# Designing a nanobody against avidin

Target, avidin from Alphaproteobacteria: MKKFLACALFLGAAFVTPAQAQTVRAGTYNVEGTNLDGSAYKGTAKISLTSETTCAIEWKTGSSTSSGICMLYGDSFAAGYVLGKAVGLVVYKVNDDGSLEGAWTISGKDGSGTENLTPQ

Starting nanobody, numbered sequentially along the chain: QVQLQESGGGLVQPGGSLRLSCAASGTNISISTNGWYRQAPGKERELVASITTGSMKLYAESVEGRFTISRDNVKNTLYLQMNSLKPEDTAMYYCRDSKTKSWGQGTQVTVSS

In silico complex, binder last:
């Protein structure tokens, strides 16, 4: 699925695609999300760089903590995590303001939850 | 043979700006993830910023908001715009091309009053 951005064709800087300014920031984020049953959760997450395209991510939601790895490839940003014996995946849309809009799934369950990260 | 050549380093006062360039030959940097690293004396080399083939950018927390990575695919050149420089930014700065795992020789940045 491709998103098309219409840019104003005028004097300022002549931008064609503002989406080229997508940035994933290391640091601490506020977490707001929804579970598979629709219930809300919140907490914090921390993203730490591990290479040019990889990172570690740790979540603290309620009394739970979980950890994972993340990767940038092309225009995609995704993380994998382990929760007990379950394996999860989350894919984030990277917004211009540095917020991350994610959808996640977890092994053994159908469907997806949501998760939004906002830089602190 | 792949060659990466950094330039644009120098001596600058705190609060100042510098623009680093990394000219590449022997590889097309537009089809690779490219990165800027730095190494201060007695410290390990650390990633400062990277840019993917899709132009998604990643910054170390210590430079976020002050540094901007960019790439000119026509000139085959990677850039690092460094603003609001601090003494702790003093280091040798290196560019890297991840596809070829190639490094430049570095350019010195010194931030001092």
């Amino acid at each position: 699925m491709k998103k098309f951005l219409a840019c104003a064709l005028f004097l300022g800087a002549a931008f064609v695609t503002p989406a080229q300014a997508q940035t994933v920031r290391a640091g601490t984020y506020n977490v707001e999300g929804t579970n598979l049953d629709g219930s809300a959760y919140k907490g914090t997450a921390k993203i730490s760089l591990t290479s040019e395209t990889t990172c570690a991510i740790e979540w603290k939601t309620g009394s739970s903590t979980s950890s994972g790895i993340c990767m940038l490839y092309g225009d995609s940003f995704a993380a994998g995590y382990v929760l007990g014996k379950a394996v999860g995946l989350v894919v984030y849309k990277v917004n211009d303001d540095g917020s991350l809009e994610g959808a996640w799934t977890i092994s053994g369950k159908d469907g997806s939850g949501t998760e939004n990260l906002t830089p602190q | 043979q792949v060659q990466l050549q950094e330039s644009g380093g120098g001596l600058v006062q705190p609060g100042g700006s510098l623009r680093l360039s990394c000219a590449a030959s022997g590889t097309n940097i537009s089809i690779s993830t490219n990165g800027w690293y730095r190494q201060a004396p007695g410290k390990e080399r650390e990633l400062v910023a990277s840019i993917t083939t899709g132009s998604m950018k990643l910054y170390a927390e210590s430079v976020e908001g002050r540094f901007t990575i960019s790439r000119d695919n026509v000139k085959n050149t990677l850039y690092l715009q460094m603003n609001s420089l601090k003494p702790e930014d003093t280091a040798m700065y290196y560019c890297r091309d991840s596809k070829t795992k190639s490094w430049g020789q570095g350019t010195q940045v010194t931030v001092s009053s």

All structures and shifts in binding here are computed predictions, unconfirmed by measurement.

## Mutant 1

Q: In the binder's CDR2, Lys57 makes backbone hydrogen bonds with target Gln22 and Val24, while Tyr59 rests on target Thr23. What do p.Lys57Tyr and p.Tyr59Leu do together?

A: The mutant ranks worse than the starting design, which remains the baseline. No reliable binding arrangement emerges, so the contacts cannot explain why.

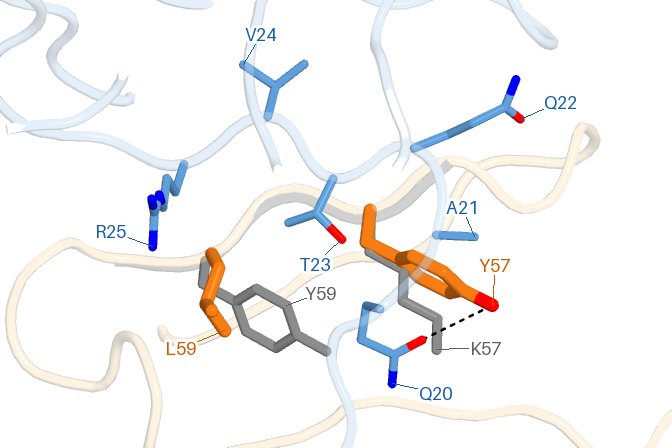
Mutations p.Lys57Tyr and p.Tyr59Leu near target Gln22, Thr23 and Val24, with old side chains gray, new ones orange and target residues blue. Only one of the repeated predictions is pictured each time, with dashes for its possible hydrogen bonds; a bond that most other predictions lack is treated as absent in the text.

## Mutant 2

Q: Also in CDR2, Ser50 hydrogen-bonds to the backbone of target Glu52, and Leu58 touches target Val24 and Leu49. How does p.Ser50Arg fare with p.Leu58Gln?

A: The calculation disfavors the pair and cannot place the binder with confidence. Arginine may crowd its site, or polar glutamine may suit the hydrophobic patch poorly.

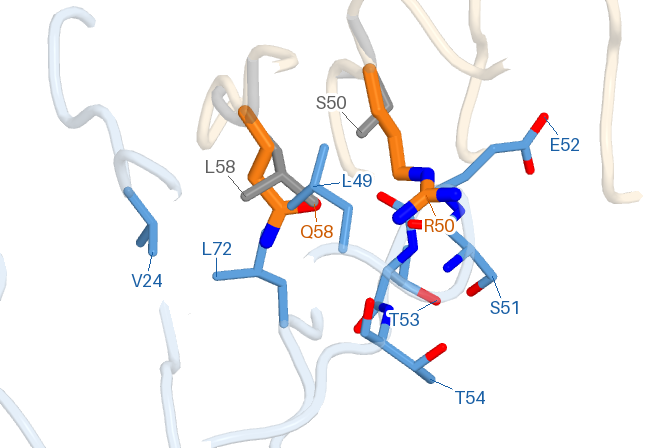
Mutations p.Ser50Arg and p.Leu58Gln laid onto the earlier pose, near target Val24, Leu49 and Glu52.

## Mutant 3

Q: Binder Lys57 holds target Gln22 and Val24 through its backbone. What follows from p.Lys57Arg alone?

A: It ranks about the same, and the baseline stays. Arginine keeps those bonds and touches target Ala21 and Thr23, while binder Tyr59 gains a backbone bond to target Ala26. Backbone pairing probably works equally well with either long, positive side chain.

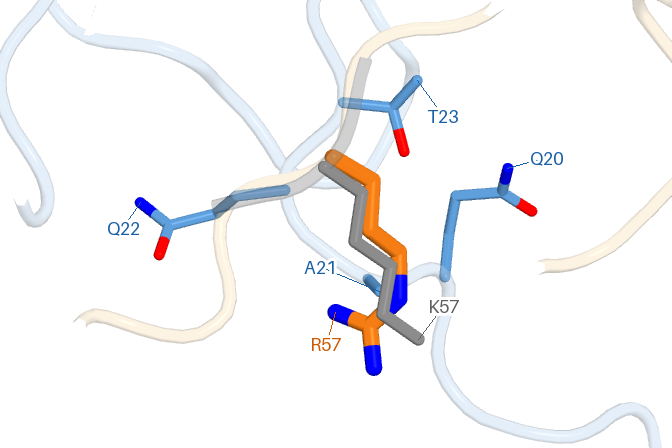
Mutation p.Lys57Arg beside target Ala21, Gln22 and Thr23.

## Mutant 4

Q: Thr52 in CDR2 touches target Leu72 and hydrogen-bonds to the backbone of target Gly74; binder Gly54 only grazes target Gly74 and Asp75. What about p.Thr52Ser with p.Gly54Glu?

A: The pair is predicted to weaken binding, and its placement is uncertain. Losing threonine's methyl group could be responsible, as could bringing a negative charge near target Asp75.

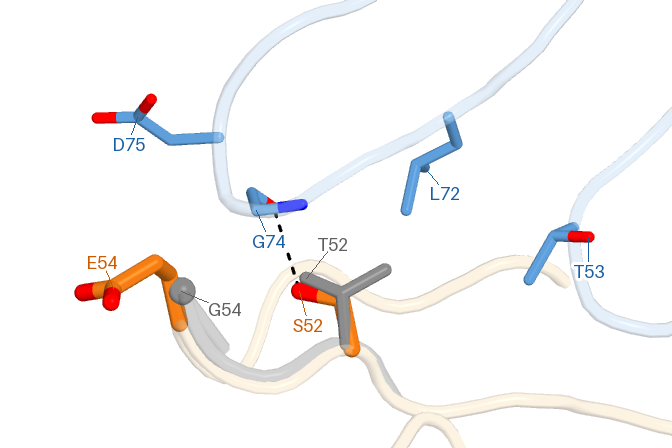
Mutations p.Thr52Ser and p.Gly54Glu near target Leu72, Gly74 and Asp75.

## Mutant 5

Q: Binder Ser50 lies against target Glu52 and bonds to its backbone. What happens when p.Ser50Tyr puts the hydroxyl on an aromatic ring?

A: The mutant ranks lower, with no dependable model of the complex. The ring probably needs more room than this site offers.

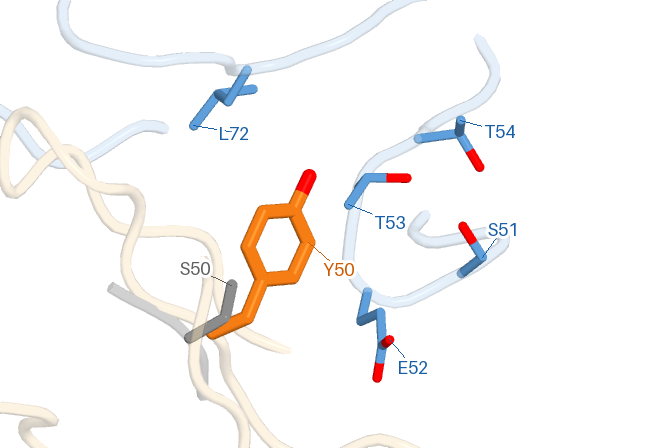
Mutation p.Ser50Tyr beside target Ser51, Glu52 and Thr53.

## Mutant 6

Q: Binder Gly54 scarcely reaches target Gly74 and Asp75, and binder Lys57 pairs with the target backbone. How do p.Gly54Ala and p.Lys57Gln fare?

A: They rank better, and both enter the baseline. Ala54 settles against target Gly74 and Asp75, while Gln57 keeps the pairing and touches target Ala21. Binder Tyr59 gains backbone bonds to target Val24 and Ala26, and binder Leu47 reaches target Leu49, although binder Glu64 loses its salt bridge to target Arg25. Alanine's methyl may fill a small gap, but neither mutation is tested alone.

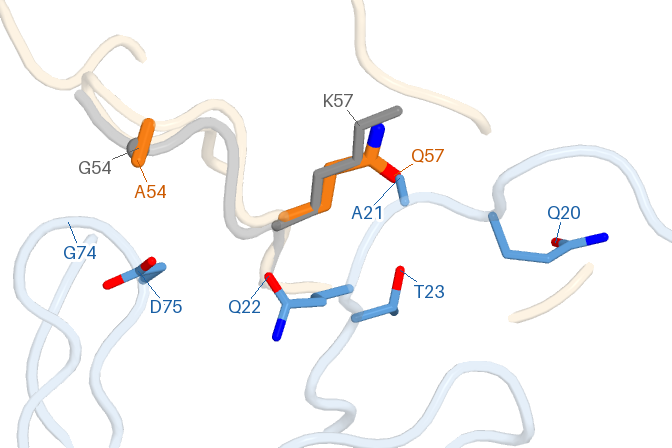
Mutations p.Gly54Ala and p.Lys57Gln with target Ala21, Gln22, Gly74 and Asp75.

## Mutant 7

Q: Binder Thr52 bonds to target Gly74, and Arg96 in CDR3 forms a salt bridge with target Glu52. What comes of p.Thr52Asp plus p.Arg96Leu?

A: The mutant ranks far worse and yields no trustworthy pose. Leucine cannot form the salt bridge, and aspartate lacks threonine's hydroxyl donor, so either could contribute.

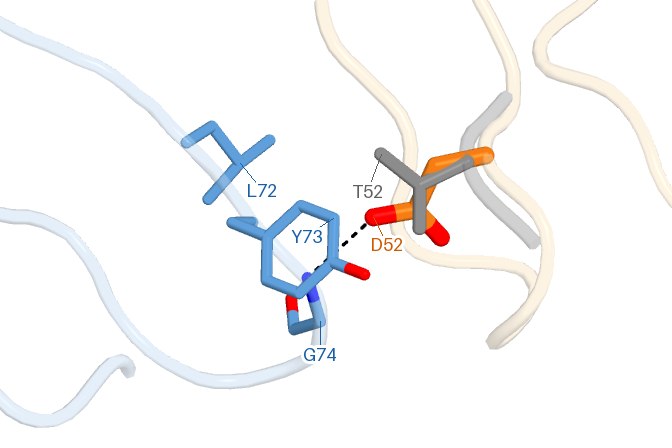
Mutation p.Thr52Asp near target Leu72, Tyr73 and Gly74.

## Mutant 8

Q: Ser98 in CDR3 makes only glancing contact with target Glu52. What does p.Ser98His do?

A: It is predicted to strengthen binding greatly and joins the baseline. His98 hydrogen-bonds to target Glu52 and lies against both it and Thr53. Binder Tyr37 trades close packing with that glutamate for a bond to its backbone, and binder Leu47 reaches target Ser51. Histidine seems to span a gap that serine cannot, bringing a donor to the carboxylate.

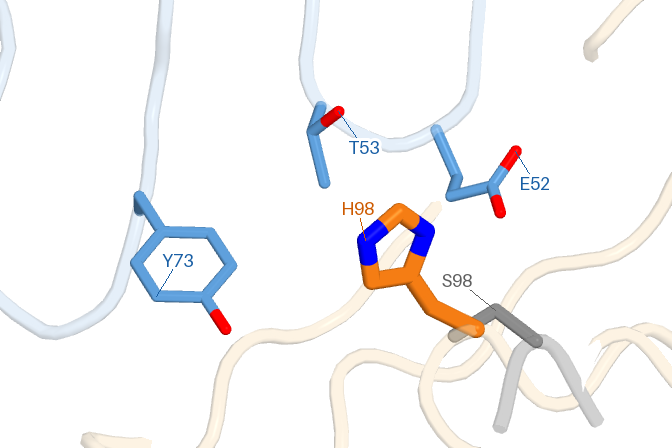
Mutation p.Ser98His with target Glu52, Thr53 and Tyr73.

## Mutant 9

Q: Binder Gln57 now touches target Ala21 and Thr23, and binder His98 bonds to target Glu52. Where do p.Gln57Lys and p.His98Gln leave the design?

A: It ranks far lower. Lys57 keeps the backbone pairing but loses target Thr23. Gln98 still touches target Glu52 but bonds to Thr53 instead, and binder Tyr37 loses its bond to the glutamate's backbone. A disturbed network around that glutamate is a plausible cause, though the two mutations are not separated.

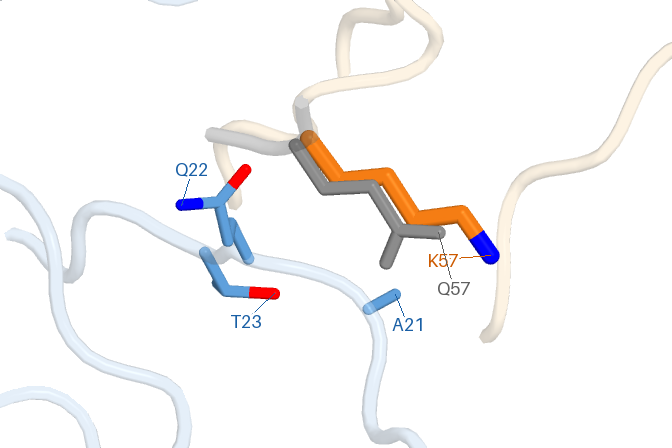
Mutation p.Gln57Lys beside target Ala21, Gln22 and Thr23.

## Mutant 10

Q: Binder His98 contacts target Thr53 and the negatively charged Glu52. How does p.His98Arg compare?

A: The calculation strongly disfavors it. Arginine hardly contacts either residue, and binder Tyr37 again loses its bond to the target backbone. Histidine's compact shape apparently matters more here than a complementary charge.

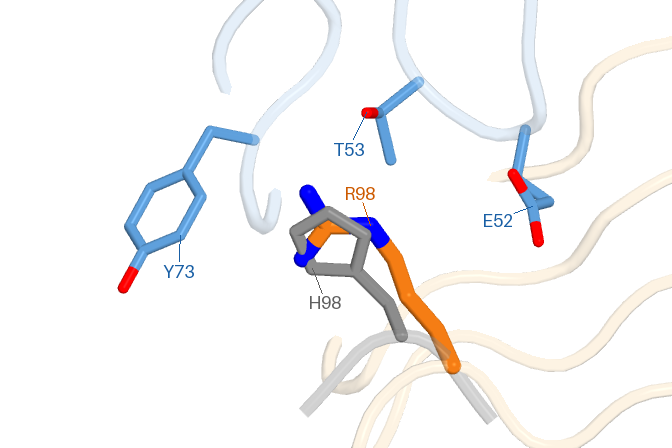
Mutation p.His98Arg with target Glu52, Thr53 and Tyr73.

## Mutant 11

Q: Binder Ser50 bonds to target Glu52, and binder Gln57 pairs with target Gln22 and Val24. What results from p.Ser50Tyr with p.Gln57Asn?

A: This pair ranks far worse, without a reliable pose. Tyrosine is the likelier cause, having been disfavored alone, but the shorter asparagine may contribute.

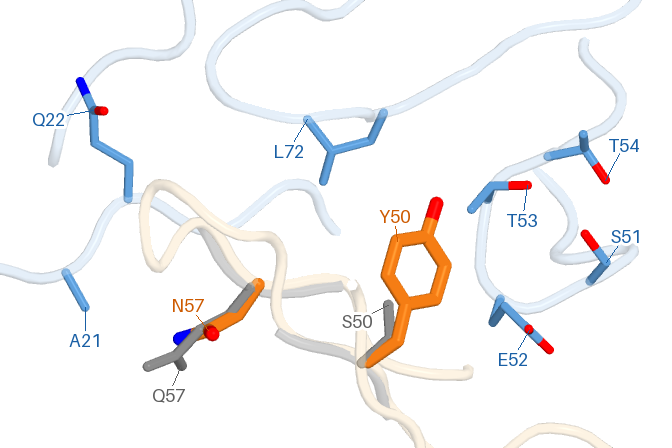
Mutations p.Ser50Tyr and p.Gln57Asn near target Ala21, Gln22 and Glu52.

## Mutant 12

Q: Binder Leu58 touches target Val24 and Leu49; binder Tyr59 rests on target Thr23 and makes backbone bonds with Val24 and Ala26. What do p.Leu58Met and p.Tyr59Ser bring?

A: The calculation favors them, and both are carried forward. Met58 gives up target Val24 but spans Leu49, Glu52, Thr53 and Leu72. Ser59 loses the Thr23 contact yet keeps both backbone bonds. Flexible methionine may fit this surface better than branched leucine, though the gain belongs to the pair.

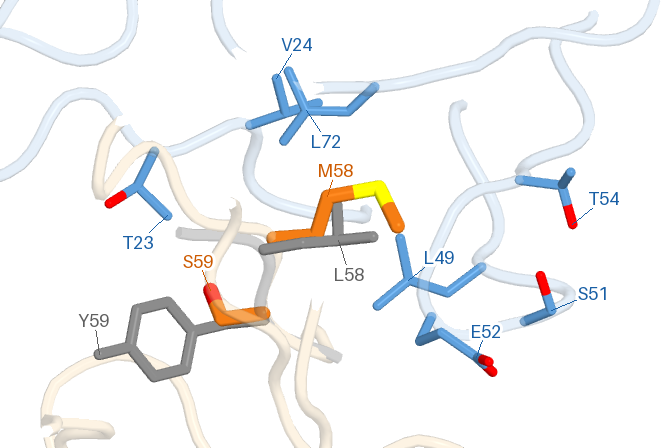
Mutations p.Leu58Met and p.Tyr59Ser among target Thr23, Val24, Leu49, Glu52 and Leu72.

## Mutant 13

Q: Binder Ser50 bonds to target Glu52, while binder Ser59 pairs with target Val24 and Ala26. What if p.Ser50Gly and p.Ser59Ala remove both hydroxyls?

A: Binding is predicted to weaken sharply. Ala59 preserves the backbone bonds, but Gly50 has no lasting target contact, and binder Met58 loses target Thr53. This pattern suggests position 50 is responsible.

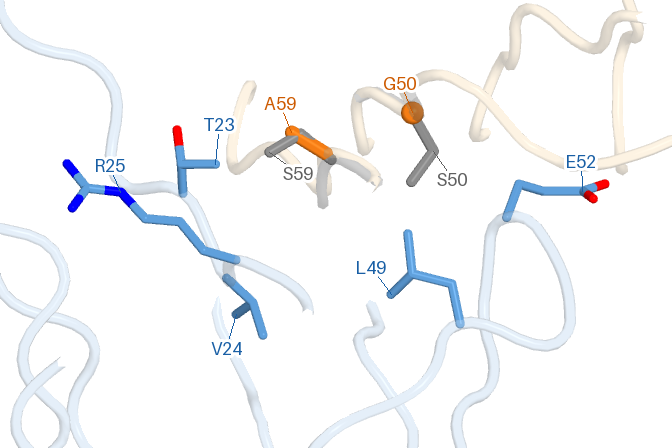
Mutations p.Ser50Gly and p.Ser59Ala near target Thr23, Val24 and Glu52.

## Mutant 14

Q: Binder Ser50 sits against target Glu52, bonded to its backbone. What does p.Ser50Gly do alone?

A: It ranks far lower, so this mutation suffices for a large loss. Both the contact and the bond disappear, suggesting that serine offers more than small size.

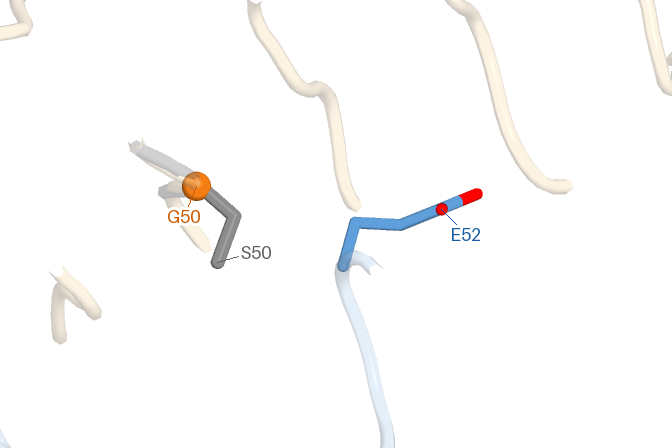
Mutation p.Ser50Gly beside target Glu52.

## Mutant 15

Q: Binder Thr52 touches target Leu72 and Gly74, bonding to the latter's backbone. How does p.Thr52Ile, another beta-branched residue, fare?

A: It is strongly disfavored by the calculation. Ile52 retains only the Leu72 contact. Binder Thr53 gains contact with target Gly74 and a bond to Asp75, but binder Ala54 loses both residues, and binder Tyr37 loses its bond to the target backbone. Replacing the hydroxyl with hydrocarbon probably unseats the loop.

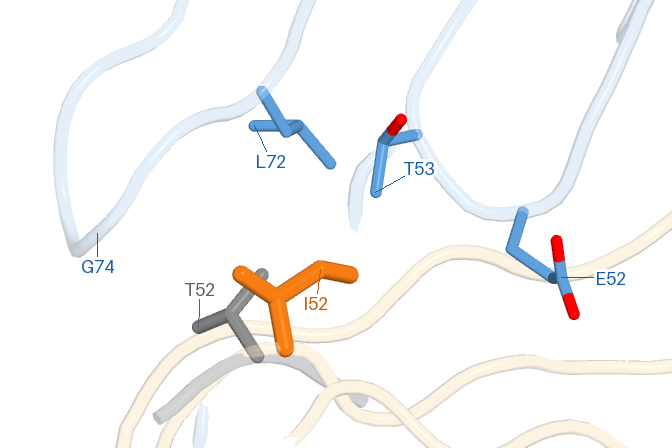
Mutation p.Thr52Ile with target Glu52, Thr53, Leu72 and Gly74.

## Mutant 16

Q: Binder Thr52 borders the target's hydrophobic Leu72 as well as Gly74. What is the effect of p.Thr52Leu?

A: The mutant ranks far worse, and no convincing complex emerges. Like isoleucine, leucine adds bulk and lacks a hydroxyl, which may explain both results.

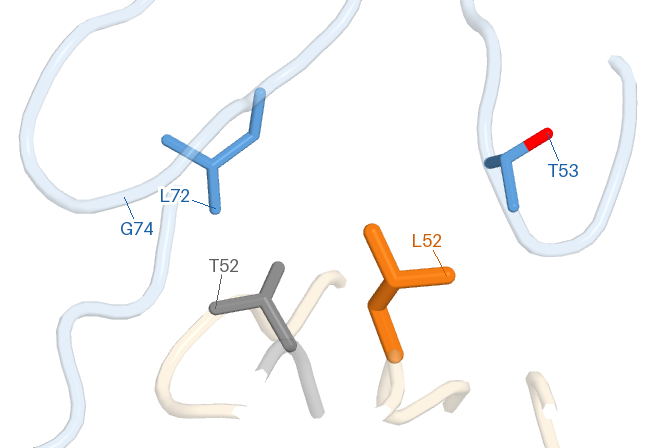
Mutation p.Thr52Leu near target Thr53, Leu72 and Gly74.

## Mutant 17

Q: Binder Ser50 meets target Glu52 with a short polar side chain. What happens with the broad indole ring of p.Ser50Trp?

A: Predicted binding weakens greatly, and the binder's position is unresolved. Crowding is the likely reason, consistent with the tyrosine and arginine mutants here.

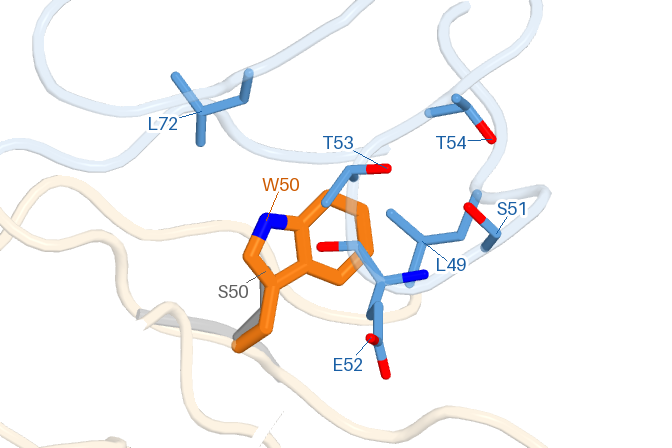
Mutation p.Ser50Trp among target Leu49, Glu52, Thr53 and Leu72.

## What this target wants

The best design overall is mutant 12: QVQLQESGGGLVQPGGSLRLSCAASGTNISISTNGWYRQAPGKERELVASITTASMQMSAESVEGRFTISRDNVKNTLYLQMNSLKPEDTAMYYCRDHKTKSWGQGTQVTVSS

It carries p.Gly54Ala, p.Lys57Gln, p.Leu58Met, p.Tyr59Ser and p.Ser98His, ranks far better than the start, and has a confidently predicted interface.

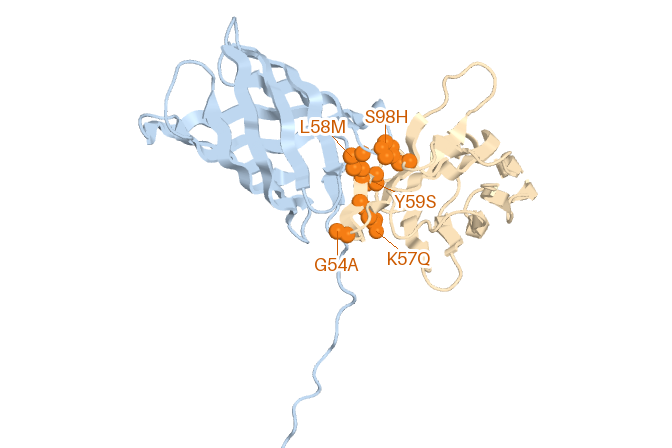
The final complex, with the target pale blue, the binder pale orange and side chains that differ from the start as orange spheres.

The predictions favor surrounding target Glu52 with well-fitted polar partners: hydrogen bonds from binder Tyr37, Ser50 and His98, and a salt bridge from Arg96. Histidine at 98 is the only gain traced to a single mutation. Binder positions 50 and 52 appear to need small hydroxyl-bearing side chains that reach the target backbone, serine and threonine respectively.

Binder positions 57 and 59 pair through their backbones with target Gln22, Val24 and Ala26, and several side chains preserve that pairing. Binder Met56 and Met58 supply flexible hydrophobic contact around target Leu72, while the small Ala54 lies against target Gly74 and Asp75. Ala54 with Gln57, and Met58 with Ser59, are favored as pairs.

On the binder, the predictions argue against glycine or bulky residues at 50, larger hydrophobic residues at 52, and arginine at 98. Glutamate at 54, leucine at 96 and glutamine at 98 also look risky, although each appears only alongside another mutation.